The target, the cupin type-1 domain of the probable oxalate decarboxylase ARB_04859 from Arthroderma benhamiae: FHISNAPEIQVPGGGGTIQVVDSKNFPVSKTIACAVVRLKPGGMRELHWHPTAEEWLYFHSGNARATVYIGGGLARTFDFTAGDAGVFPDNSGHYIENTSETEELIYLELYKADRVADVSLSQWLALTPSDIAAAAINVPIEVIE

The starting design, a 65-residue minibinder: SDHIIALIRPFRWYDKKEGIIREIAPVMYLPRDPDDEEKNEKYVKSVEEQLKALLTAFADYVNNN

Folding the sequences together gives this model.
Amino acid sequence: FHISNAPEIQVPGGGGTIQVVDSKNFPVSKTIACAVVRLKPGGMRELHWHPTAEEWLYFHSGNARATVYIGGGLARTFDFTAGDAGVFPDNSGHYIENTSETEELIYLELYKADRVADVSLSQWLALTPSDIAAAAINVPIEVIE
Amino acid sequence: SDHIIALIRPFRWYDKKEGIIREIAPVMYLPRDPDDEEKNEKYVKSVEEQLKALLTAFADYVNNN
């Protein structure tokens, strides 16, 4: 199996790509799945969370900064470099940015799930009625549209 | 804990671009059924096999991209 043949999912805003390996395209992935993420210099993967599984990460190349939102109005920010590993708890919102101005960030995500699923800020906005979304974040409705 | 399995399996590969051996050791905390050790053993073996397959594919990916 070649990860390069998995469909490339575009990171919103054009900052990179995600290629998913799970039970949909890799029959061996019955209870474990992975994704390979590539972020351009200065690219960012938007705020998202994984309702069903914690995430183990390995940073292969580049430099990353991530903020993890741990509830109660608390957040922690971490810096990673090539060779580093991390764990994000399930249902913990986070984003990851490539802090290098010149080098592509490549990192691996592993999940204890047969499918990679996430919920993102852009999905939330797209699926929520515009008047409710505008009210929730206190902006004019035309900003949501 | 008797309800959790801590699975740690080192994985090594040759990084062709850097000319070095890389090693990573994912840590997986798996649910354990304290009343069914055969189920636990099958689950651990399945996770080990899946990790090896996925990490082998990742090593190939980073060596070729």

The site was a largely hydrophobic face of target strands, including V36, W56, Y58, H60, L108 and L110, bordered by the target's N-terminus and its loop from F26 to I32. The binder laid a helix across it, presenting Q50, L54, A57, F58 and Y61, while a neighbouring strand contributed R22, I24, P26 and M28.

All structures and binding outcomes here were predicted, with no affinity measurements behind them. Each design was made from, and compared with, the best one so far, called the reference. Substitutions always refer to the binder.

A57L came out ahead of the starting design in the prediction. On the binder's helix, alanine had touched only target I3, whereas leucine also reached F1 and F26. Filling this hydrophobic corner apparently outweighed the loss of hydrogen bonds from binder Y61 to target Q19 and from binder N65 to target S4. This design became the reference.

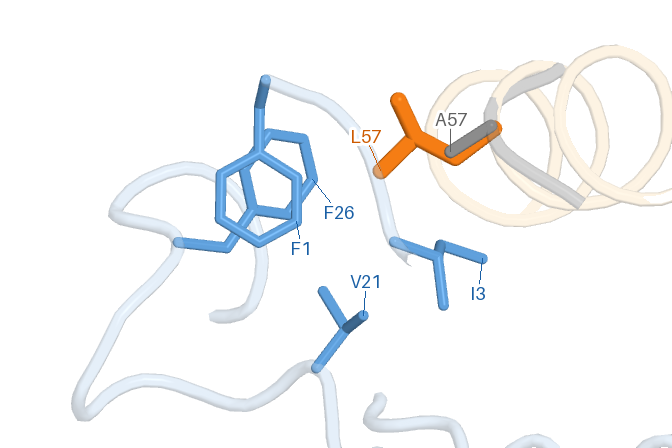
A57L beside target F1, I3, V21 and F26, with the old side chain gray, the new one orange and the target's residues blue. Dashes in these pictures mark polar contacts in a single prediction; the description keeps to bonds found in a majority of the models.

With Q50L, predicted affinity fell sharply, and the binder could not be placed with confidence. The helix glutamine had packed into the target's loop, hydrogen-bonding to the backbone of K30, T31 and I32 and to the T31 side chain. Leucine has similar bulk but no amide, so it probably left those polar groups without a partner.

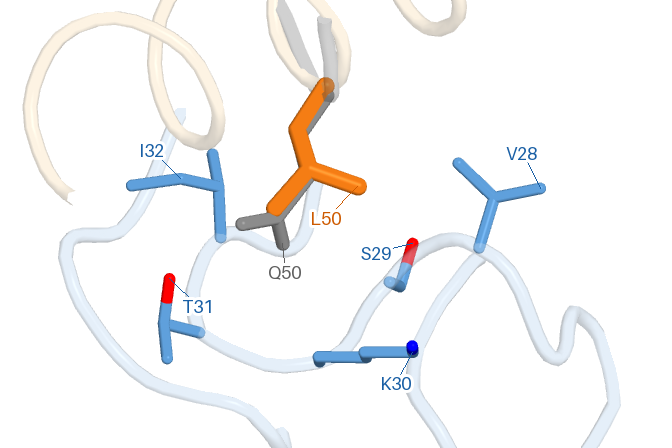
Q50L, laid onto the reference pose, with target V28, S29, K30, T31 and I32.

W13I+V47F+L55F+F58V was a far poorer predicted binder, with no reliable pose. Binder W13 had rested on target Y58, and the helix residues V47 and L55 on target I32 and L110. Binder F58 had spanned target V36, Y58, H60 and L108. Shrinking that ring while enlarging other helix residues could have created both a hollow and crowding, but the effects could not be separated.

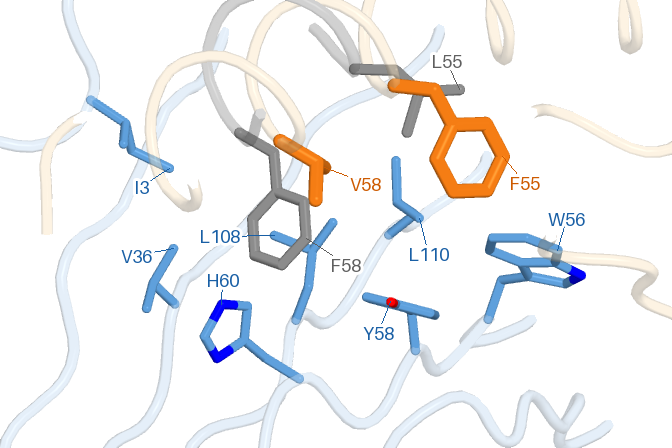
F58V and L55F with target V36, W56, Y58, H60, L108 and L110.

L30N+L55K+F58P+Y61F also came out far behind in the prediction, its placement uncertain. Binder L30 had only grazed target K112, but the other substitutions offered likely causes. Lysine brought charge to a position facing target L110, proline tends to break helices, and phenylalanine lacks the hydroxyl through which binder Y61 had bonded to target R38.

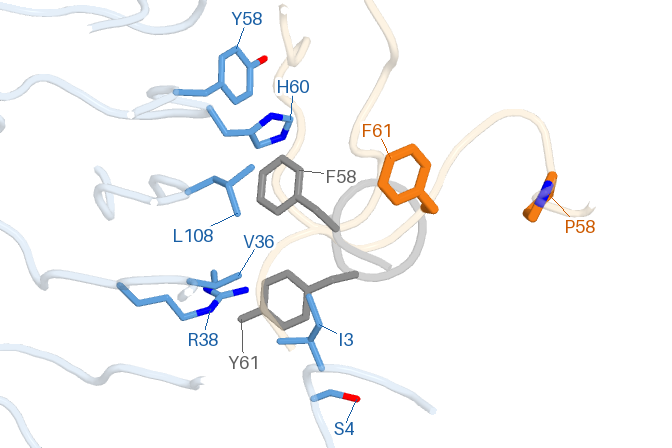
Y61F and F58P, laid onto the reference pose, with target I3, S4, V36, R38, Y58 and H60.

Y29W+Y61L was predicted to bind more weakly. On the binder's strand, W29 kept the backbone hydrogen bond to target K112 and added packing on V87. On the helix, L61 still touched target I3 and V36 but lost S4 and R38, and binder D60 lost its hydrogen bond to target H2. The thinner polar network was a plausible cause, although Y61L was not tested alone.

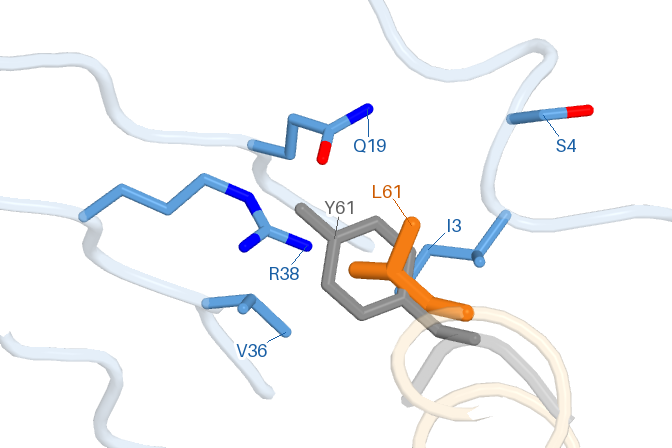
Y61L with target I3, S4, Q19, V36 and R38.

For D15L+Q50V, predicted affinity dropped steeply and no dependable pose emerged. Binder D15, on a strand, had merely brushed target H60. Valine at position 50, like leucine before it, could not hydrogen-bond to the target's loop through its side chain, making it the likelier culprit.

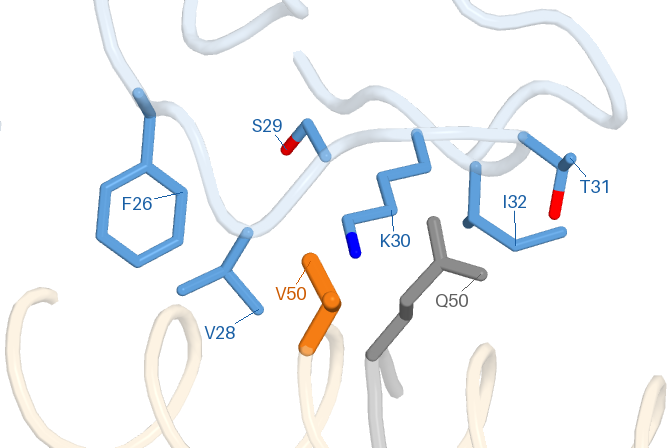
Q50V, laid onto the reference pose, with target F26 and V28 through I32.

F58M was predicted to bind much more weakly. Methionine kept target L108 and picked up C34, but gave up V36, Y58 and H60. Elsewhere, binder Y29 gained packing on target E54 and binder Q50 lost packing on target T31. This single substitution suggested that hydrophobicity was not enough: a flexible chain could not cover the surface that a broad, flat ring had.

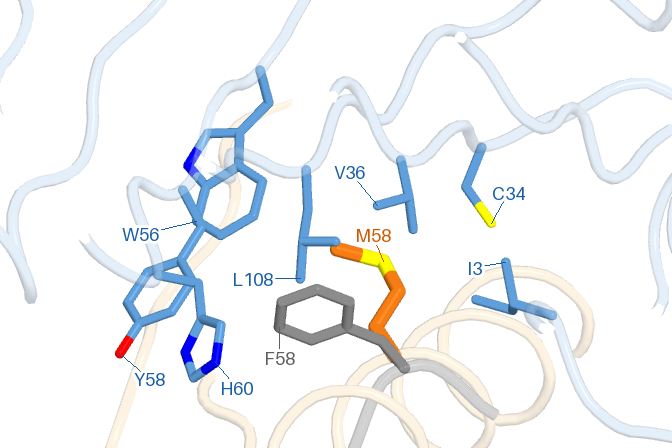
F58M with target C34, V36, W56, Y58, H60 and L108.

L54A came out behind in the prediction. The helix leucine had sat among target V21, F26, I32, A33 and C34, and alanine reached only C34. Alanine suits a helix well, so the cost probably came from leaving a hydrophobic pocket mostly empty.

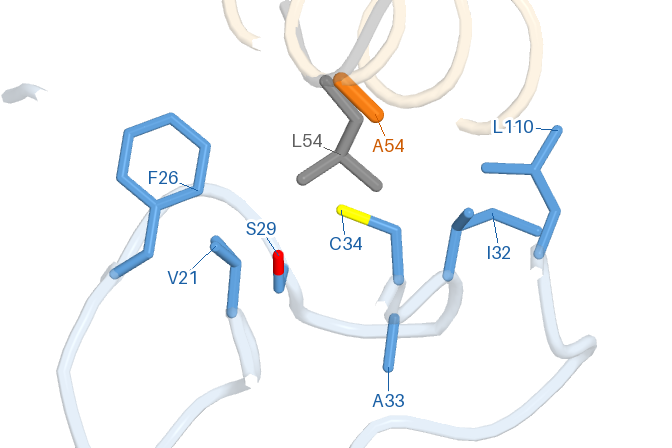
L54A with target V21, F26, I32, A33 and C34.

Predicted affinity fell with L30A. Leucine and alanine at this binder strand position both made only marginal contact with target K112, so the contacts did not explain the result.

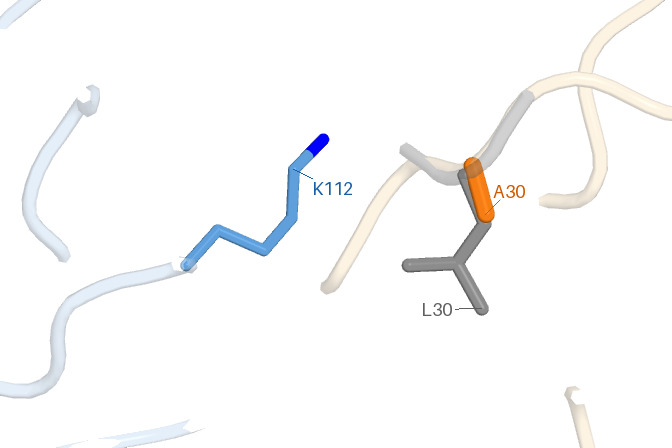
L30A beside target K112.

W13F+A25V was a better predicted binder. Both positions lay on binder strands. Tryptophan had packed on target Y58, whereas phenylalanine only skimmed H60, and position 25 stayed at the fringe of target W56. No new packing accounted for the gain. Valine's preference for strands may have helped, but neither substitution was isolated. Both joined A57L in the new reference.

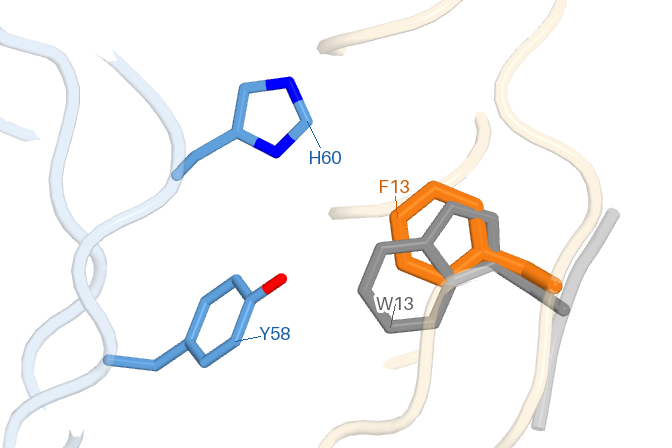
W13F with target Y58 and H60.

M28F left predicted affinity about the same. On the binder's strand, phenylalanine kept methionine's contacts with target I32, L110 and K112 and added W56. The ring seemed to fit, but an extra contact did not amount to an advantage, and the reference stayed as it was.

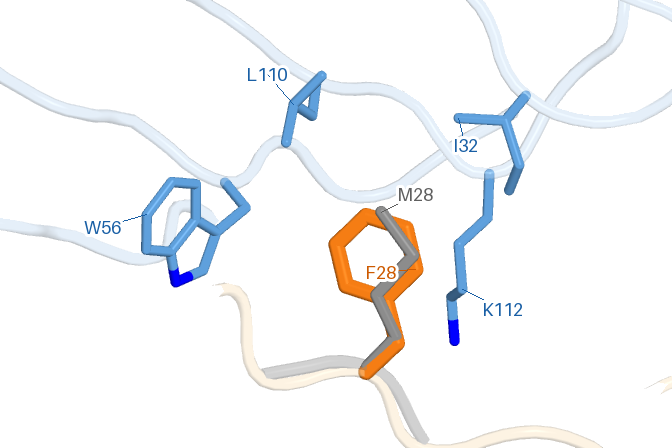
M28F with target I32, W56, L110 and K112.

I21E+P26V came out roughly level in the prediction. Binder position 21, on the same strand, had no lasting target contact with either side chain. Proline at 26 had touched target L110, and valine reached W56 as well, a reasonable hydrophobic match. The pair was not carried forward.

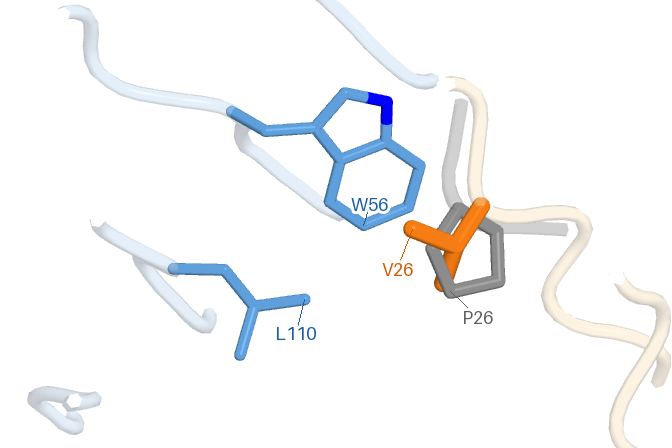
P26V with target W56 and L110.

M28F+L30Y+A53L+L54D was a much poorer predicted binder and lacked a trustworthy pose. M28F had been tolerated alone, while L30Y and A53L added bulk near target K112 and F26, respectively. The strongest suspect was L54D, since a carboxylate is costly to bury in a hydrophobic pocket like the one between target V21, F26 and I32.

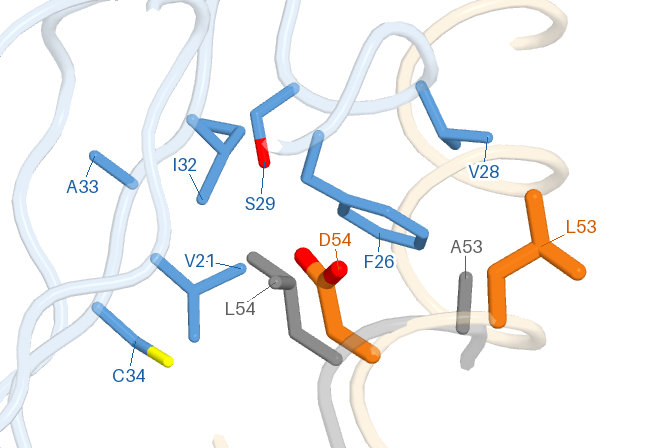
L54D and A53L, laid onto the reference pose, with target V21, F26, V28, I32, A33 and C34.

I24Y+V47I+L55Y+Y61W was predicted to bind far more weakly, with its position on the target unresolved. Binder I24 had packed on target W56 and Y58, V47 on target I32, and Y61 against the target's N-terminal helix and R38. Binder L55 had lain at the edge of target L108. Every replacement was larger, so crowding was plausible, but no single one could be blamed.

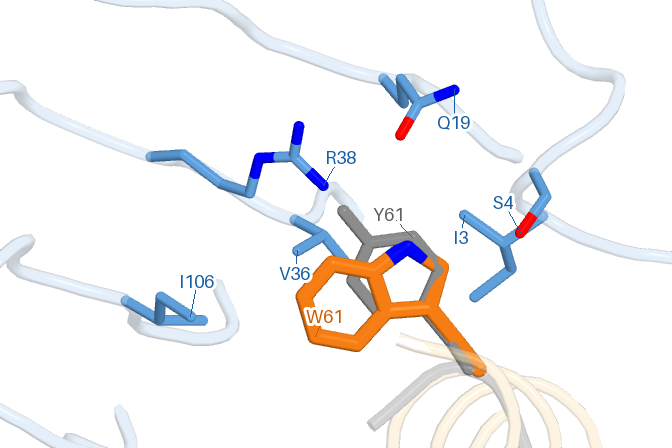
Y61W with target I3, S4, Q19, V36, R38 and I106.

With E23F+Q50H+L51P+A53T, predicted affinity fell a long way, and the pose was again in doubt. Binder E23 and L51 had made only glancing contacts, and A53 had packed on target F26. Histidine probably could not reproduce glutamine's hydrogen bonds to the target's loop. Proline and the branched threonine may also have destabilized the binder's helix.

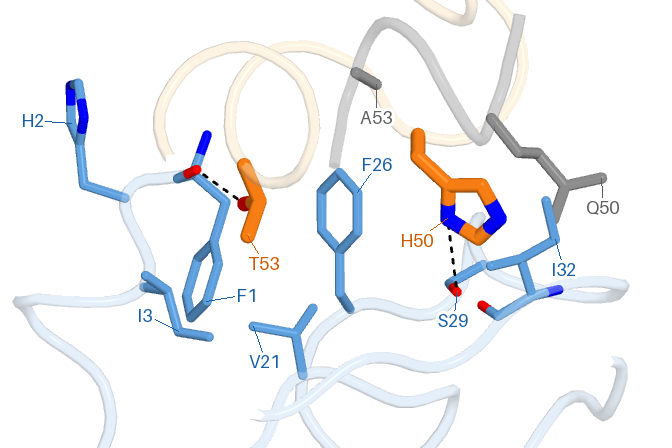
Q50H and A53T with target F1, I3, V21, F26, S29 and I32.

D15Q was a poorer predicted binder. Glutamine, like aspartate, hardly met target H60, but binder R22 lost its packing on that histidine. The aspartate's charge may have helped position the arginine, an indirect effect that the contacts could not establish.

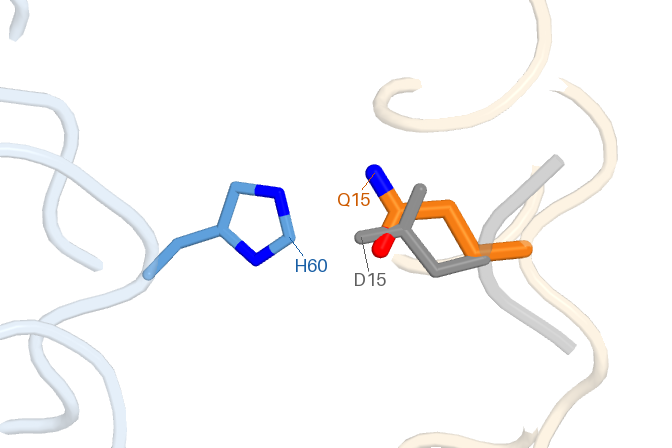
D15Q beside target H60.

Y61W+N65D came out behind in the prediction. Tryptophan kept packing on target I3, V36 and R38 and reached I106, but lost S4 and the hydrogen bond to R38. At the binder's C-terminus, D65 gained a hydrogen bond to target S4. As with leucine at 61, losing the tyrosine hydroxyl may have mattered, though a second substitution again clouded the comparison.

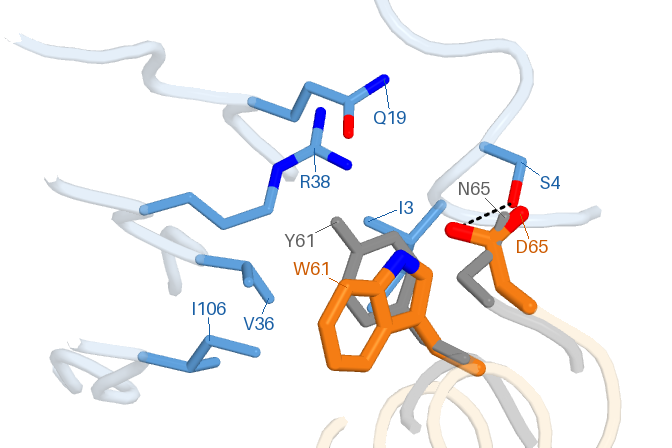
Y61W and N65D with target I3, S4, Q19, V36, R38 and I106.

Predicted affinity fell heavily with F13L+R22E. Binder position 13 remained only loosely in touch with target H60. At strand position 22, glutamate traded arginine's packing on H60 for a hydrogen bond to target Y58. The charge reversal, possibly repelling binder D15, or the loss of the ring at 13 could have been responsible.

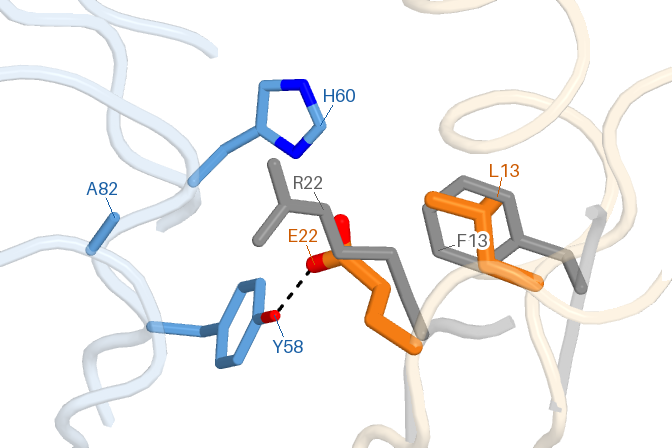
R22E and F13L with target Y58, H60 and A82.

R9Y+E18K+P26V+M28F was predicted to bind more tightly. Binder position 9 made no steady target contact before or after. In a binder loop, E18 had made none either, but K18 formed a salt bridge with target E103. V26 and F28 each added packing on target W56, while binder R22 stopped packing on target H60, though it hydrogen-bonded to that residue's backbone. Because M28F and the design containing P26V had made little difference earlier, the salt bridge was an attractive explanation, but the substitutions may have acted together. All four were kept.

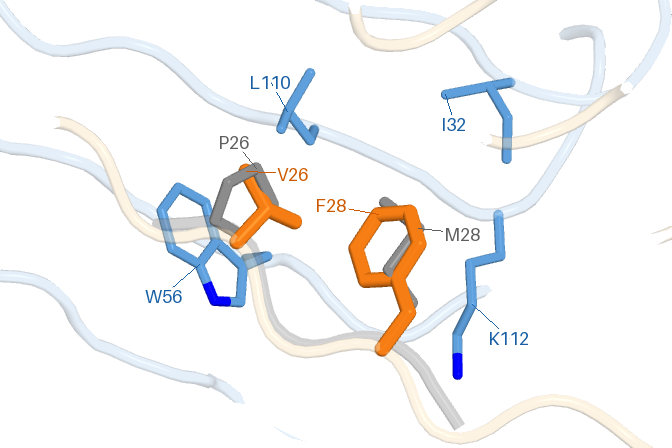
M28F and P26V with target I32, W56, L110 and K112.

That design, carrying R9Y+W13F+E18K+A25V+P26V+M28F+A57L, was the best overall. It was a far better predicted binder than the start, and its interface was modelled with confidence.

Its sequence was: SDHIIALIYPFRFYDKKKGIIREIVVVFYLPRDPDDEEKNEKYVKSVEEQLKALLTLFADYVNNN

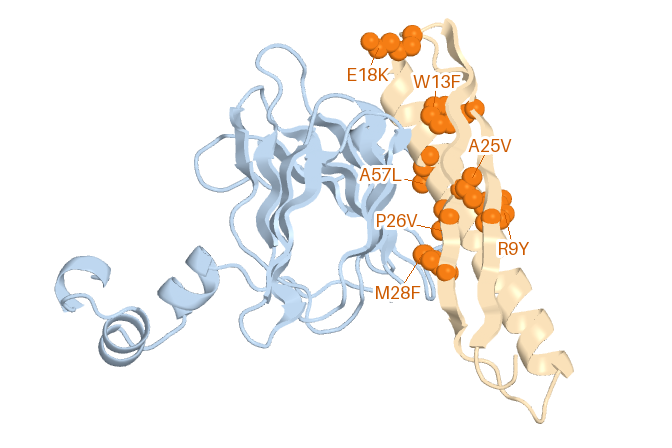
The final complex, with the target pale blue, the binder pale orange and the side chains that differ from the start as orange spheres.

Taken together, the predictions favored a binder helix with well-matched side chains along one face. They favored glutamine at 50 to hydrogen-bond with the target's K30 to I32 loop, leucine at 54 to fill the pocket beside it, and leucine at 57 to reach target F1, I3 and F26. At binder position 58 they favored phenylalanine, covering target V36, Y58, H60 and L108. The evidence for tyrosine at 61, bonding to target R38, was consistent but came only from combined substitutions.

On the binder's strands, the predictions favored hydrophobic residues at 24, 26 and 28 over target W56 and L110, with some freedom at the latter two. They also favored keeping binder D15 and L30 despite their slight contacts and, less certainly, F13, R22 and a lysine at 18 facing target E103. The changes to avoid were removing the amide at 50, shrinking 54 or replacing the ring at 58, and probably also burying a charge, putting proline in the helix or enlarging several interface residues at once.